Side-chain requirements of a minibinder against a biotin carboxyl carrier protein

An exposed hydrophobic surface poses an awkward chemical problem: a binder must shield it from water while also accommodating the polar groups around it. The target here, the biotin carboxyl carrier protein subunit of acetyl-CoA carboxylase from a Bacteroidota bacterium, presents such a surface, with valine, leucine, proline and methionines lying among lysines and an asparagine on loops and strands. All structures in this account are computed, so every effect on binding is a prediction and not a measurement.

Target sequence: METEKKNKSLTIEGSKYLTHYTKKFKNRNQWVNPDERIIKAVLPGSIYKLSVKEGQKIKKGNTLFVYEAMKMRNHYIAPISGVIKKINVKEGQVFKKGEVLLEFE

Starting binder sequence: DELAVIRRLLAQNEQMLARIKALARRVPEGSEEYRDFLREARRWLNEIRQEARQAKTREERREVKEQFTMLLKFNKQMLAKIIAALQ

The predicted pose of the binder on its target:
């Protein structure tokens, strides 16, 4: 019951992109926002393990990669379902905030 | 209210760092690891707070929320780690 005391409510990782939208082309757009196909680094870190390959079909909620930041590892969860178009990083690669890590078709 | 969410996330992060700091003093070996985490987490908190003060567009505020949320996730993990170490 992870939501009881602190009212953390919902897991807000990838699914947050599906419910909040700020781009000026947002109408009709409960469809996939173009920004949601682009996976950008939220904080600096490094790629610990890639869990997907280019061309792979991925479902929302699957792990895309395991990353390390502040000496802790976490799974980056796919915010949408789709096919991996391009992986812009390699295992062990350090990335900066805002760097494009992965793209969906 | 998006600004209220941002203020709440900031306060939660500040509370978590204070709790981590207080508990980390009680761990004899490995306190350097916790101090390093606190230093880095404080640096990120300050940077995100400055971005929040300057955020003017909805997209900028969304990015601030994401950063605070991810930082809070790491703070919760560290707190859980310290609590486990103190058992």
């Amino acid at each position: 019951m992870e939501t009881e005391k602190k009212n953390k409510s919902l897991t807000i990782e990838g699914s947050k992109y599906l419910t909040h939208y700020t781009k000026k082309f947002k109408n009709r757009n409960q469809w996939v926002n173009p920004d949601e196909r682009i996976i950008k680094a939220v904080l600096p870190g490094s790629i610990y393990k890639l869990s997907v390959k280019e061309g792979q079909k991925i479902k929302k909620g699957n792990t895309l990669f395991v990353y390390e930041a502040m000496k802790m590892r976490n799974h980056y969860i796919a915010p949408i379902s789709g096919v991996i178009k391009k992986i812009n990083v390699k295992e062990g690669q350090v990335f900066k905030k805002g760097e494009v890590l992965l793209e969906f078709e | 209210d998006e600004l209220a969410v941002i203020r709440r996330l900031l306060a939660q992060n500040e509370q978590m760092l204070a709790r981590i700091k207080a508990l980390a003093r009680r761990v004899p070996e490995g306190s350097e690891e916790y101090r390093d985490f606190l230093r880095e987490a404080r640096r990120w908190l300050n940077e995100i707070r400055q971005e929040a003060r300057q955020a003017k567009t909805r997209e900028e505020r969304r990015e601030v929320k994401e950063q605070f949320t991810m930082l809070l996730k790491f703070n919760k993990q560290m707190l859980a780690k310290i609590i486990a170490a103190l058992q």

The binder has 87 residues and meets the target with its second and third helices. Each design is made from the best one so far, the current lead, and is compared with it. All edits are in the binder, and the target's residues are identified as such.

The first design, E2L/T69S, alters Glu2 in the first helix and Thr69 in the third, neither of which has a steady contact with the target. Predicted binding is about the same, and the starting design remains the current lead. The pose shifts, but both new side chains stay free of the target.

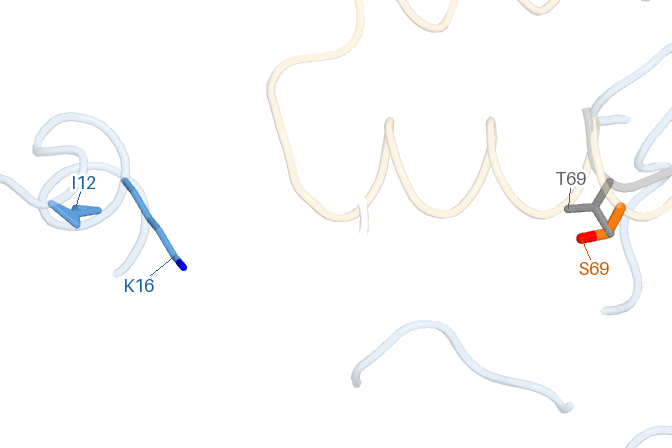
T69S with target Ile12 and Lys16; in the close-ups, the old side chain is gray, the new one orange and target residues blue. Dashes in these pictures mark polar contacts in a single prediction; the text follows the consensus of the predictions, so the two can differ.

F37Q/K73Y replaces Phe37, which lies against target Met70 and Met72 from the second helix, and Lys73, which forms a salt bridge with target Glu13 and touches target Asn74 from the third. The pair is predicted to impair binding. No reliable pose emerges. Tyrosine cannot keep the salt bridge, a possible cost, though either edit could be responsible.

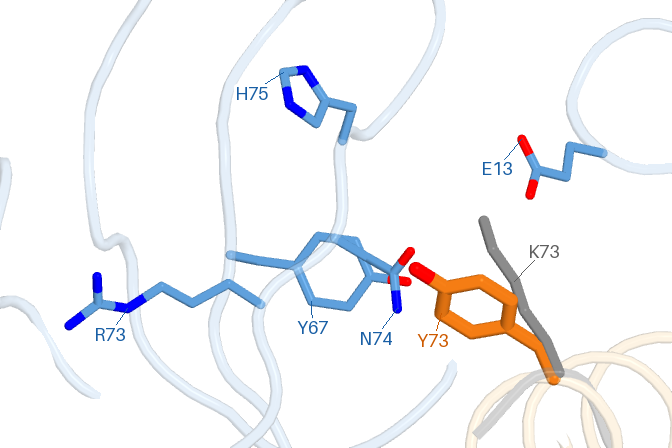
K73Y overlaid on the earlier pose, with target Glu13, Tyr67 and Asn74.

F37Q/W44L pairs the same removal of Phe37 with an edit to Trp44, a second-helix residue resting on target Leu43 and Pro44. This design is expected to be a stronger binder and becomes the current lead. In a shifted pose, Gln37 hydrogen-bonds to the backbone of target Met70, and Leu44 contacts target Pro44 and Met70, while Gln77 loses its packing on target Met72. Smaller side chains may let the helix settle better, although the edits share the credit. Gln37 can evidently be accommodated, which casts suspicion on Tyr73 in the previous design.

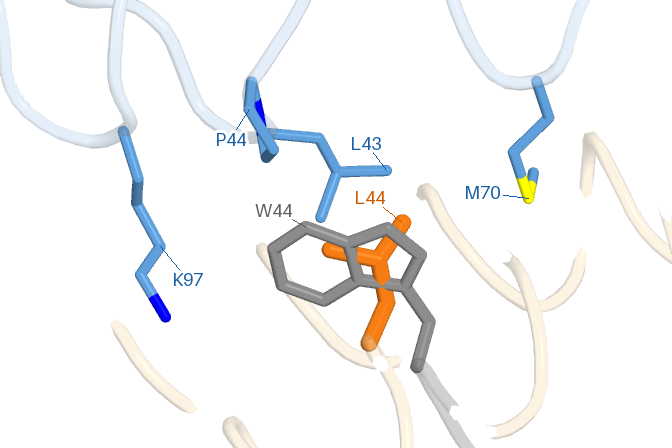
W44L with target Leu43, Pro44, Met70 and Lys97.

In R8M/E66D, Arg8 of the first helix has no lasting target contact, and Glu66 of the third only grazes target Val42. The calculation shows little preference, so the lead stands. Met8 stays clear of the target, and Asp66 keeps both the charge and the marginal contact.

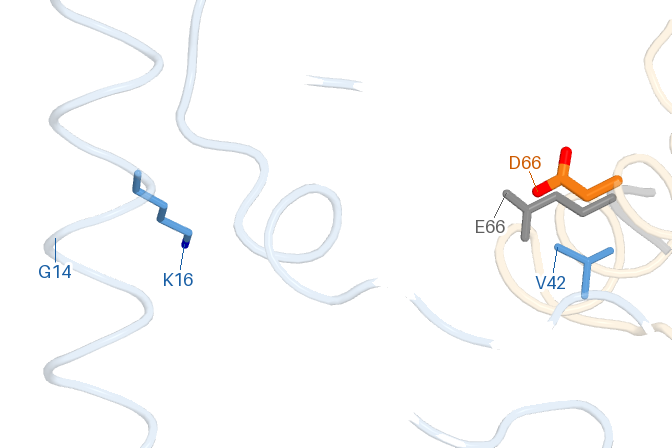
E66D with target Gly14, Lys16 and Val42.

L71F/K73Q changes two third-helix residues: Leu71, which sits against target Met70, and Lys73, which in this lead just brushes target Asn74. The design is strongly disfavored by the calculation and cannot be placed with confidence. A rigid ring may fit poorly where leucine meets the methionine, but the loss of the lysine could also contribute.

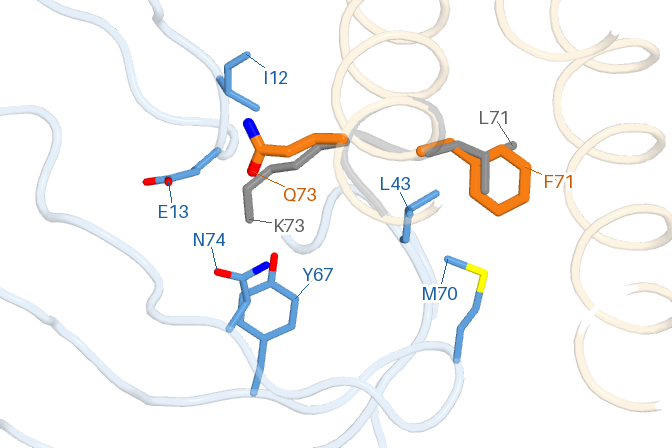
L71F/K73Q overlaid on the earlier pose, with target Glu13, Leu43, Met70 and Asn74.

E40A/M70Y shortens Glu40, which flanks target Met70 from the second helix, and puts a ring in place of the binder's own Met70, which covers target Val42 and Leu43 from the third. A much weaker binder is expected, with no dependable pose. Alanine probably leaves the target methionine less covered, while tyrosine may be too bulky for its site.

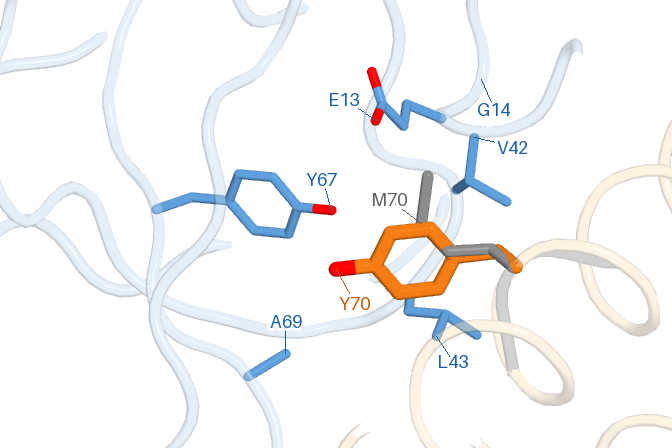
M70Y overlaid on the earlier pose, with target Val42, Leu43 and Tyr67.

D1S/M70L again replaces the methionine over target Val42 and Leu43, along with the terminal Asp1, which makes no steady contact. These edits are predicted to improve binding, and both are carried forward. Leu70 keeps the same partners, the pose shifts, and Ala41 now reaches target Met70. Since Ser1 remains free, leucine is the likelier cause: it is similarly hydrophobic but shorter and less flexible than methionine, and may seat the helices more snugly.

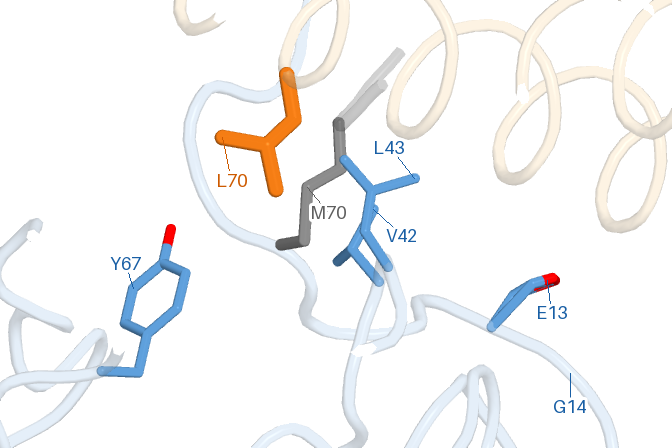
M70L with target Val42, Leu43 and Tyr67.

V5T/Q67E involves Val5, away from the interface in the first helix, and Gln67 in the third, which contacts target Val42 and Lys97 and hydrogen-bonds to the latter. Predicted binding is severely impaired, and the pose is uncertain. A negative charge near lysine might seem attractive, but glutamate loses the amide's hydrogen-bond donor and is costly to bury beside valine. Either effect could outweigh the attraction.

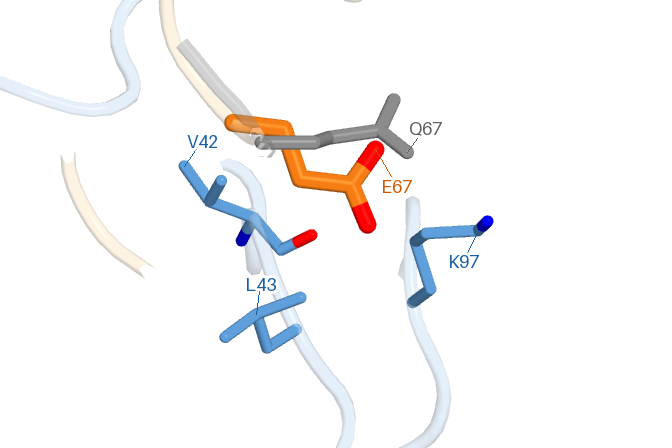
Q67E overlaid on the earlier pose, with target Val42, Leu43 and Lys97.

E59G/E66Q removes two third-helix charges, at Glu59, which has no steady partner in this lead, and Glu66, which skims target Val42. The design is expected to bind about as well as the current lead, which is retained. Gly59 makes no contact and Gln66 stays peripheral, suggesting that neither charge matters much.

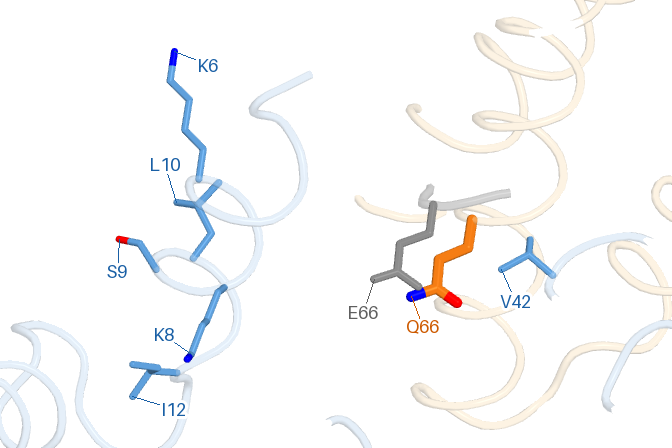
E66Q with target Leu10, Ile12 and Val42.

L70K/M78W exchanges Leu70, on target Val42 and Leu43, and Met78, which meets target Met72 farther along the third helix. The calculation heavily disfavors the combination. Lys70 still lies on the same residues, but brings a charge to a nonpolar patch, and Trp78 makes no steady contact. Glu47 gains a contact with target Lys97, while Ala41 leaves target Met70 and Lys73 loses a hydrogen bond to target Asn74. Poorer hydrophobic burial at both edited positions is a plausible explanation.

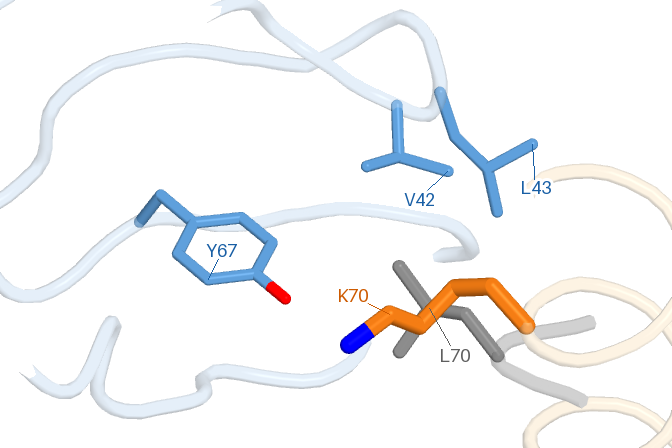
L70K with target Val42, Leu43 and Tyr67.

E66I/T69W places hydrophobic side chains at Glu66, which hardly reaches target Val42, and Thr69, which has no steady partner. This is expected to be a far weaker binder. Yet Ile66 packs against target Leu10, Ile12 and Val42, and Trp69 against target Ile12 and Tyr17. The pose shifts and the hydrogen bond from Lys73 to target Asn74 disappears, so the added contacts with the target's N-terminal segment may come at the expense of the main interface.

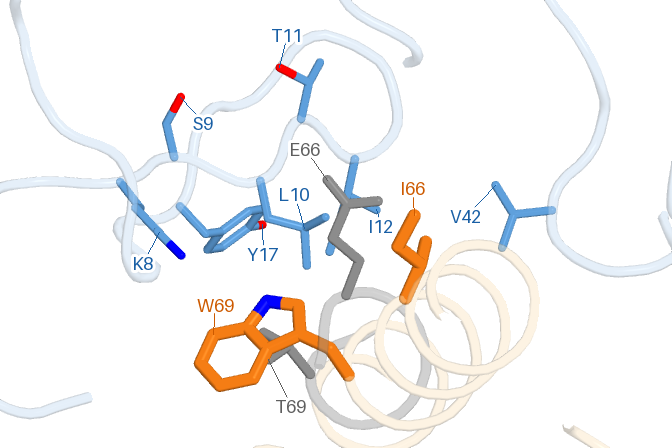
E66I/T69W with target Leu10, Ile12, Tyr17 and Val42.

E51G/Q77H alters Glu51, whose salt bridge links the second helix to target Lys97, and Gln77, which hydrogen-bonds to target Asn74 from the third. The edits are predicted to impair binding greatly, and no trustworthy pose results. Glycine removes the ion pair and tends to destabilize helices, while histidine may not reproduce glutamine's hydrogen-bond geometry.

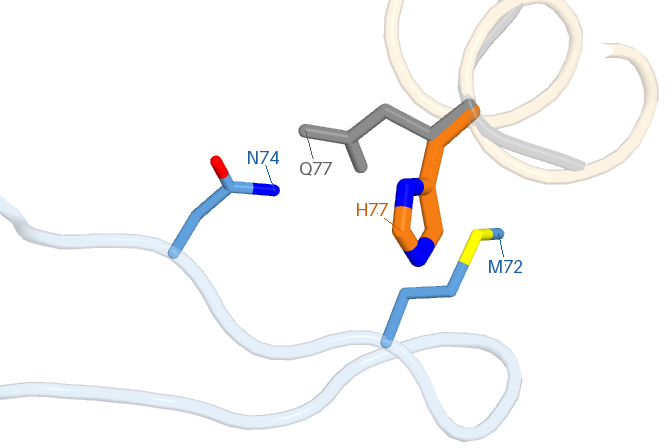
Q77H overlaid on the earlier pose, with target Met72 and Asn74.

K65R/F74I changes Lys65, a third-helix residue without a steady contact, and nearby Phe74, which spreads across target Leu43, Tyr67, Ala69, Met70, Met72 and Asn74. The design is favored by the calculation and takes over as the current lead. Arg65 stays free, and in the shifted pose Ile74 touches only target Met70 and Met72. Contacts alone do not explain the gain; perhaps the smaller side chain lets its neighbors fit better.

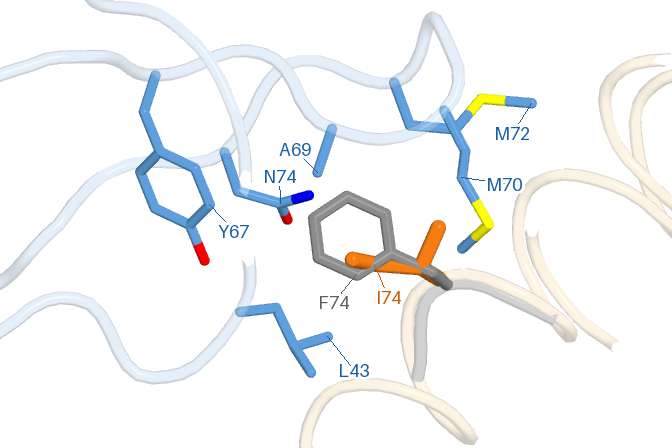
F74I with target Leu43, Tyr67, Ala69, Met70, Met72 and Asn74.

E66G/I74F removes the glancing contact of Glu66 with target Val42 and restores the ring in place of Ile74, which rests on the two target methionines. A weaker binder is expected. Phe74 regains its broad footprint, but Lys81 loses its hold on target Met72, and Gly66 remains marginal. Because Arg65 is still present, this supports isoleucine as the source of the preceding gain, although glycine may exact its own cost in the helix.

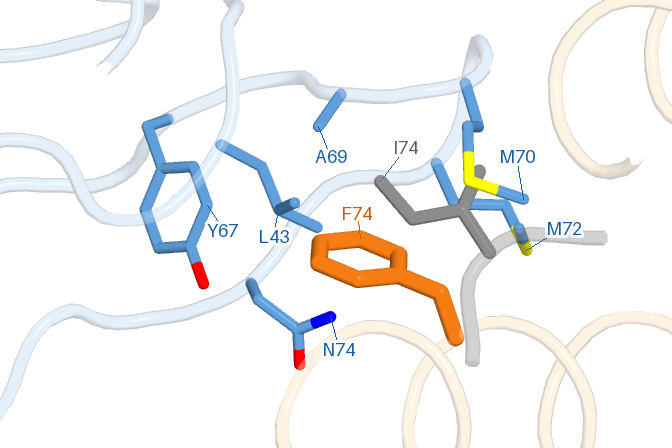
I74F with target Leu43, Tyr67, Ala69, Met70, Met72 and Asn74.

E59Y/L71Q replaces Glu59, now near the like charge of target Asp35, and Leu71, still against target Met70. The calculation goes strongly against this design and yields no convincing pose. Any relief of repulsion is apparently outweighed. Since position 59 accepted glycine earlier, the polar amide beside the methionine is the more likely culprit, though tyrosine's bulk is not ruled out.

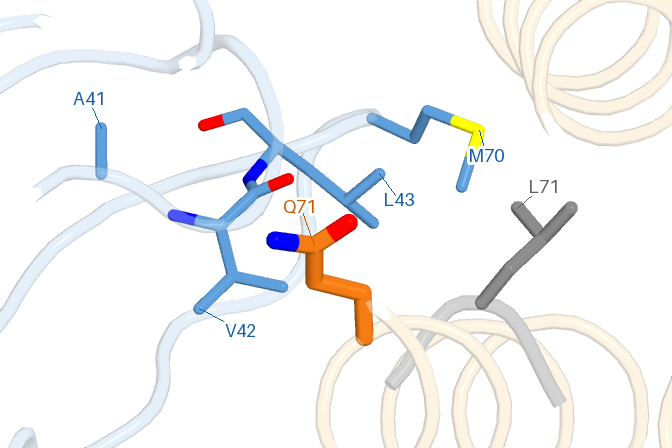
L71Q overlaid on the earlier pose, with target Val42, Leu43 and Met70.

E51Q/Q67W edits two partners of target Lys97: the salt-bridging Glu51 and the hydrogen-bonding Gln67, which also touches target Val42. Binding is predicted to suffer greatly, with the binder's placement unresolved. Gln51 keeps roughly the shape of glutamate without its charge, and tryptophan is probably too large to take over the role of Gln67.

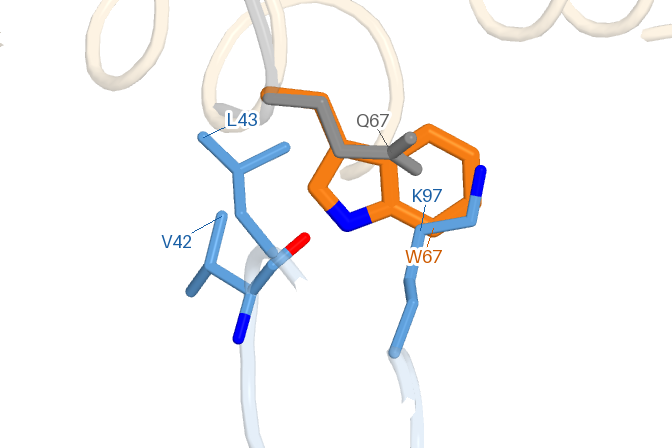
Q67W overlaid on the earlier pose, with target Val42, Leu43 and Lys97.

L70F/L71A enlarges the leucine on target Val42 and Leu43 and trims the one on target Met70. The result is expected to be a much weaker binder, and it lacks a well-defined pose. As with tyrosine, a ring at position 70 may crowd the surface. Alanine at 71 may leave a gap, and the poor predictions with phenylalanine and glutamine there suggest that both shape and hydrophobicity count.

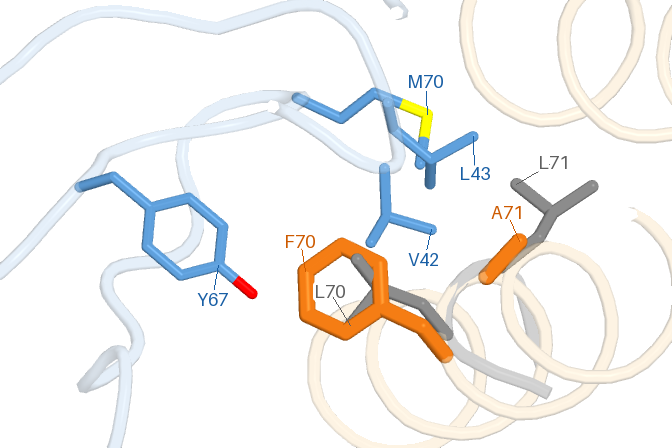
L70F/L71A overlaid on the earlier pose, with target Val42, Leu43, Tyr67 and Met70.

R43Y/E51I changes two second-helix residues, Arg43, in slight contact with target Pro44, and Glu51, paired with target Lys97. It is sharply disfavored by the calculation, without a credible pose. Glycine, glutamine and isoleucine at position 51 all remove the charge and all accompany large predicted losses. This points to the salt bridge, even though each comes with a second edit.

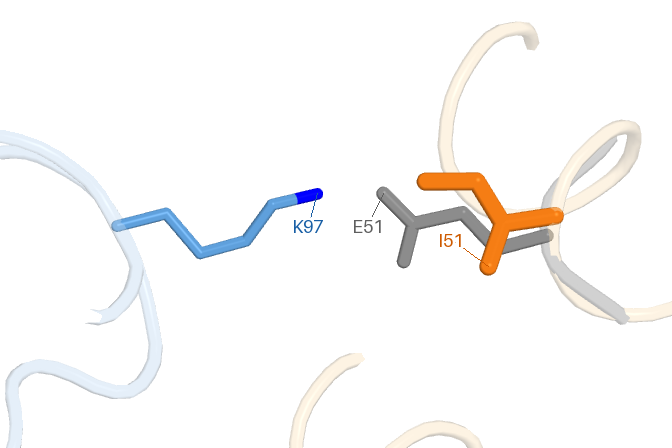
E51I overlaid on the earlier pose, with target Lys97.

The best design overall is the one produced by K65R/F74I, carrying D1S/F37Q/W44L/K65R/M70L/F74I relative to the start. It is predicted to bind far better than the starting design, and its interface is modeled with confidence.

Final binder sequence: SELAVIRRLLAQNEQMLARIKALARRVPEGSEEYRDQLREARRLLNEIRQEARQAKTREERREVREQFTLLLKINKQMLAKIIAALQ

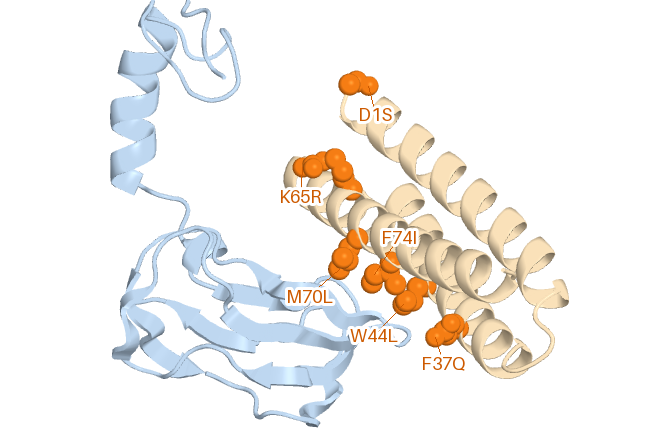
The final complex, with the target pale blue, the binder pale orange and side chains that differ from the start as orange spheres.

For this target, the predictions favor medium-sized aliphatic side chains over the hydrophobic center. Leu70 covers target Val42 and Leu43, Leu44 meets target Pro44, and Leu44, Leu71 and Ile74 gather around target Met70, assisted by Glu40 and Ala41. Ile74, Met78 and Lys81 lie against target Met72. Around this center, the calculations favor specific polar partners: an acid at 51 and a neutral amide at 67 for target Lys97, joined in the final model by a salt bridge from Glu47; Lys73 and Gln77 for target Asn74; and Gln37 for the backbone of target Met70.

The predictions argue against aromatic rings at 67, 70, 71 and 74, charge at 67 or 70, a small or polar residue at 71, loss of the acid at 51, and paired hydrophobic additions at 66 and 69. Peripheral positions such as 2, 8 and 59 appear more permissive. Because the edits come in pairs, these assignments remain inferences, but together they favor a compact, well-fitted interface over the broadest possible contact.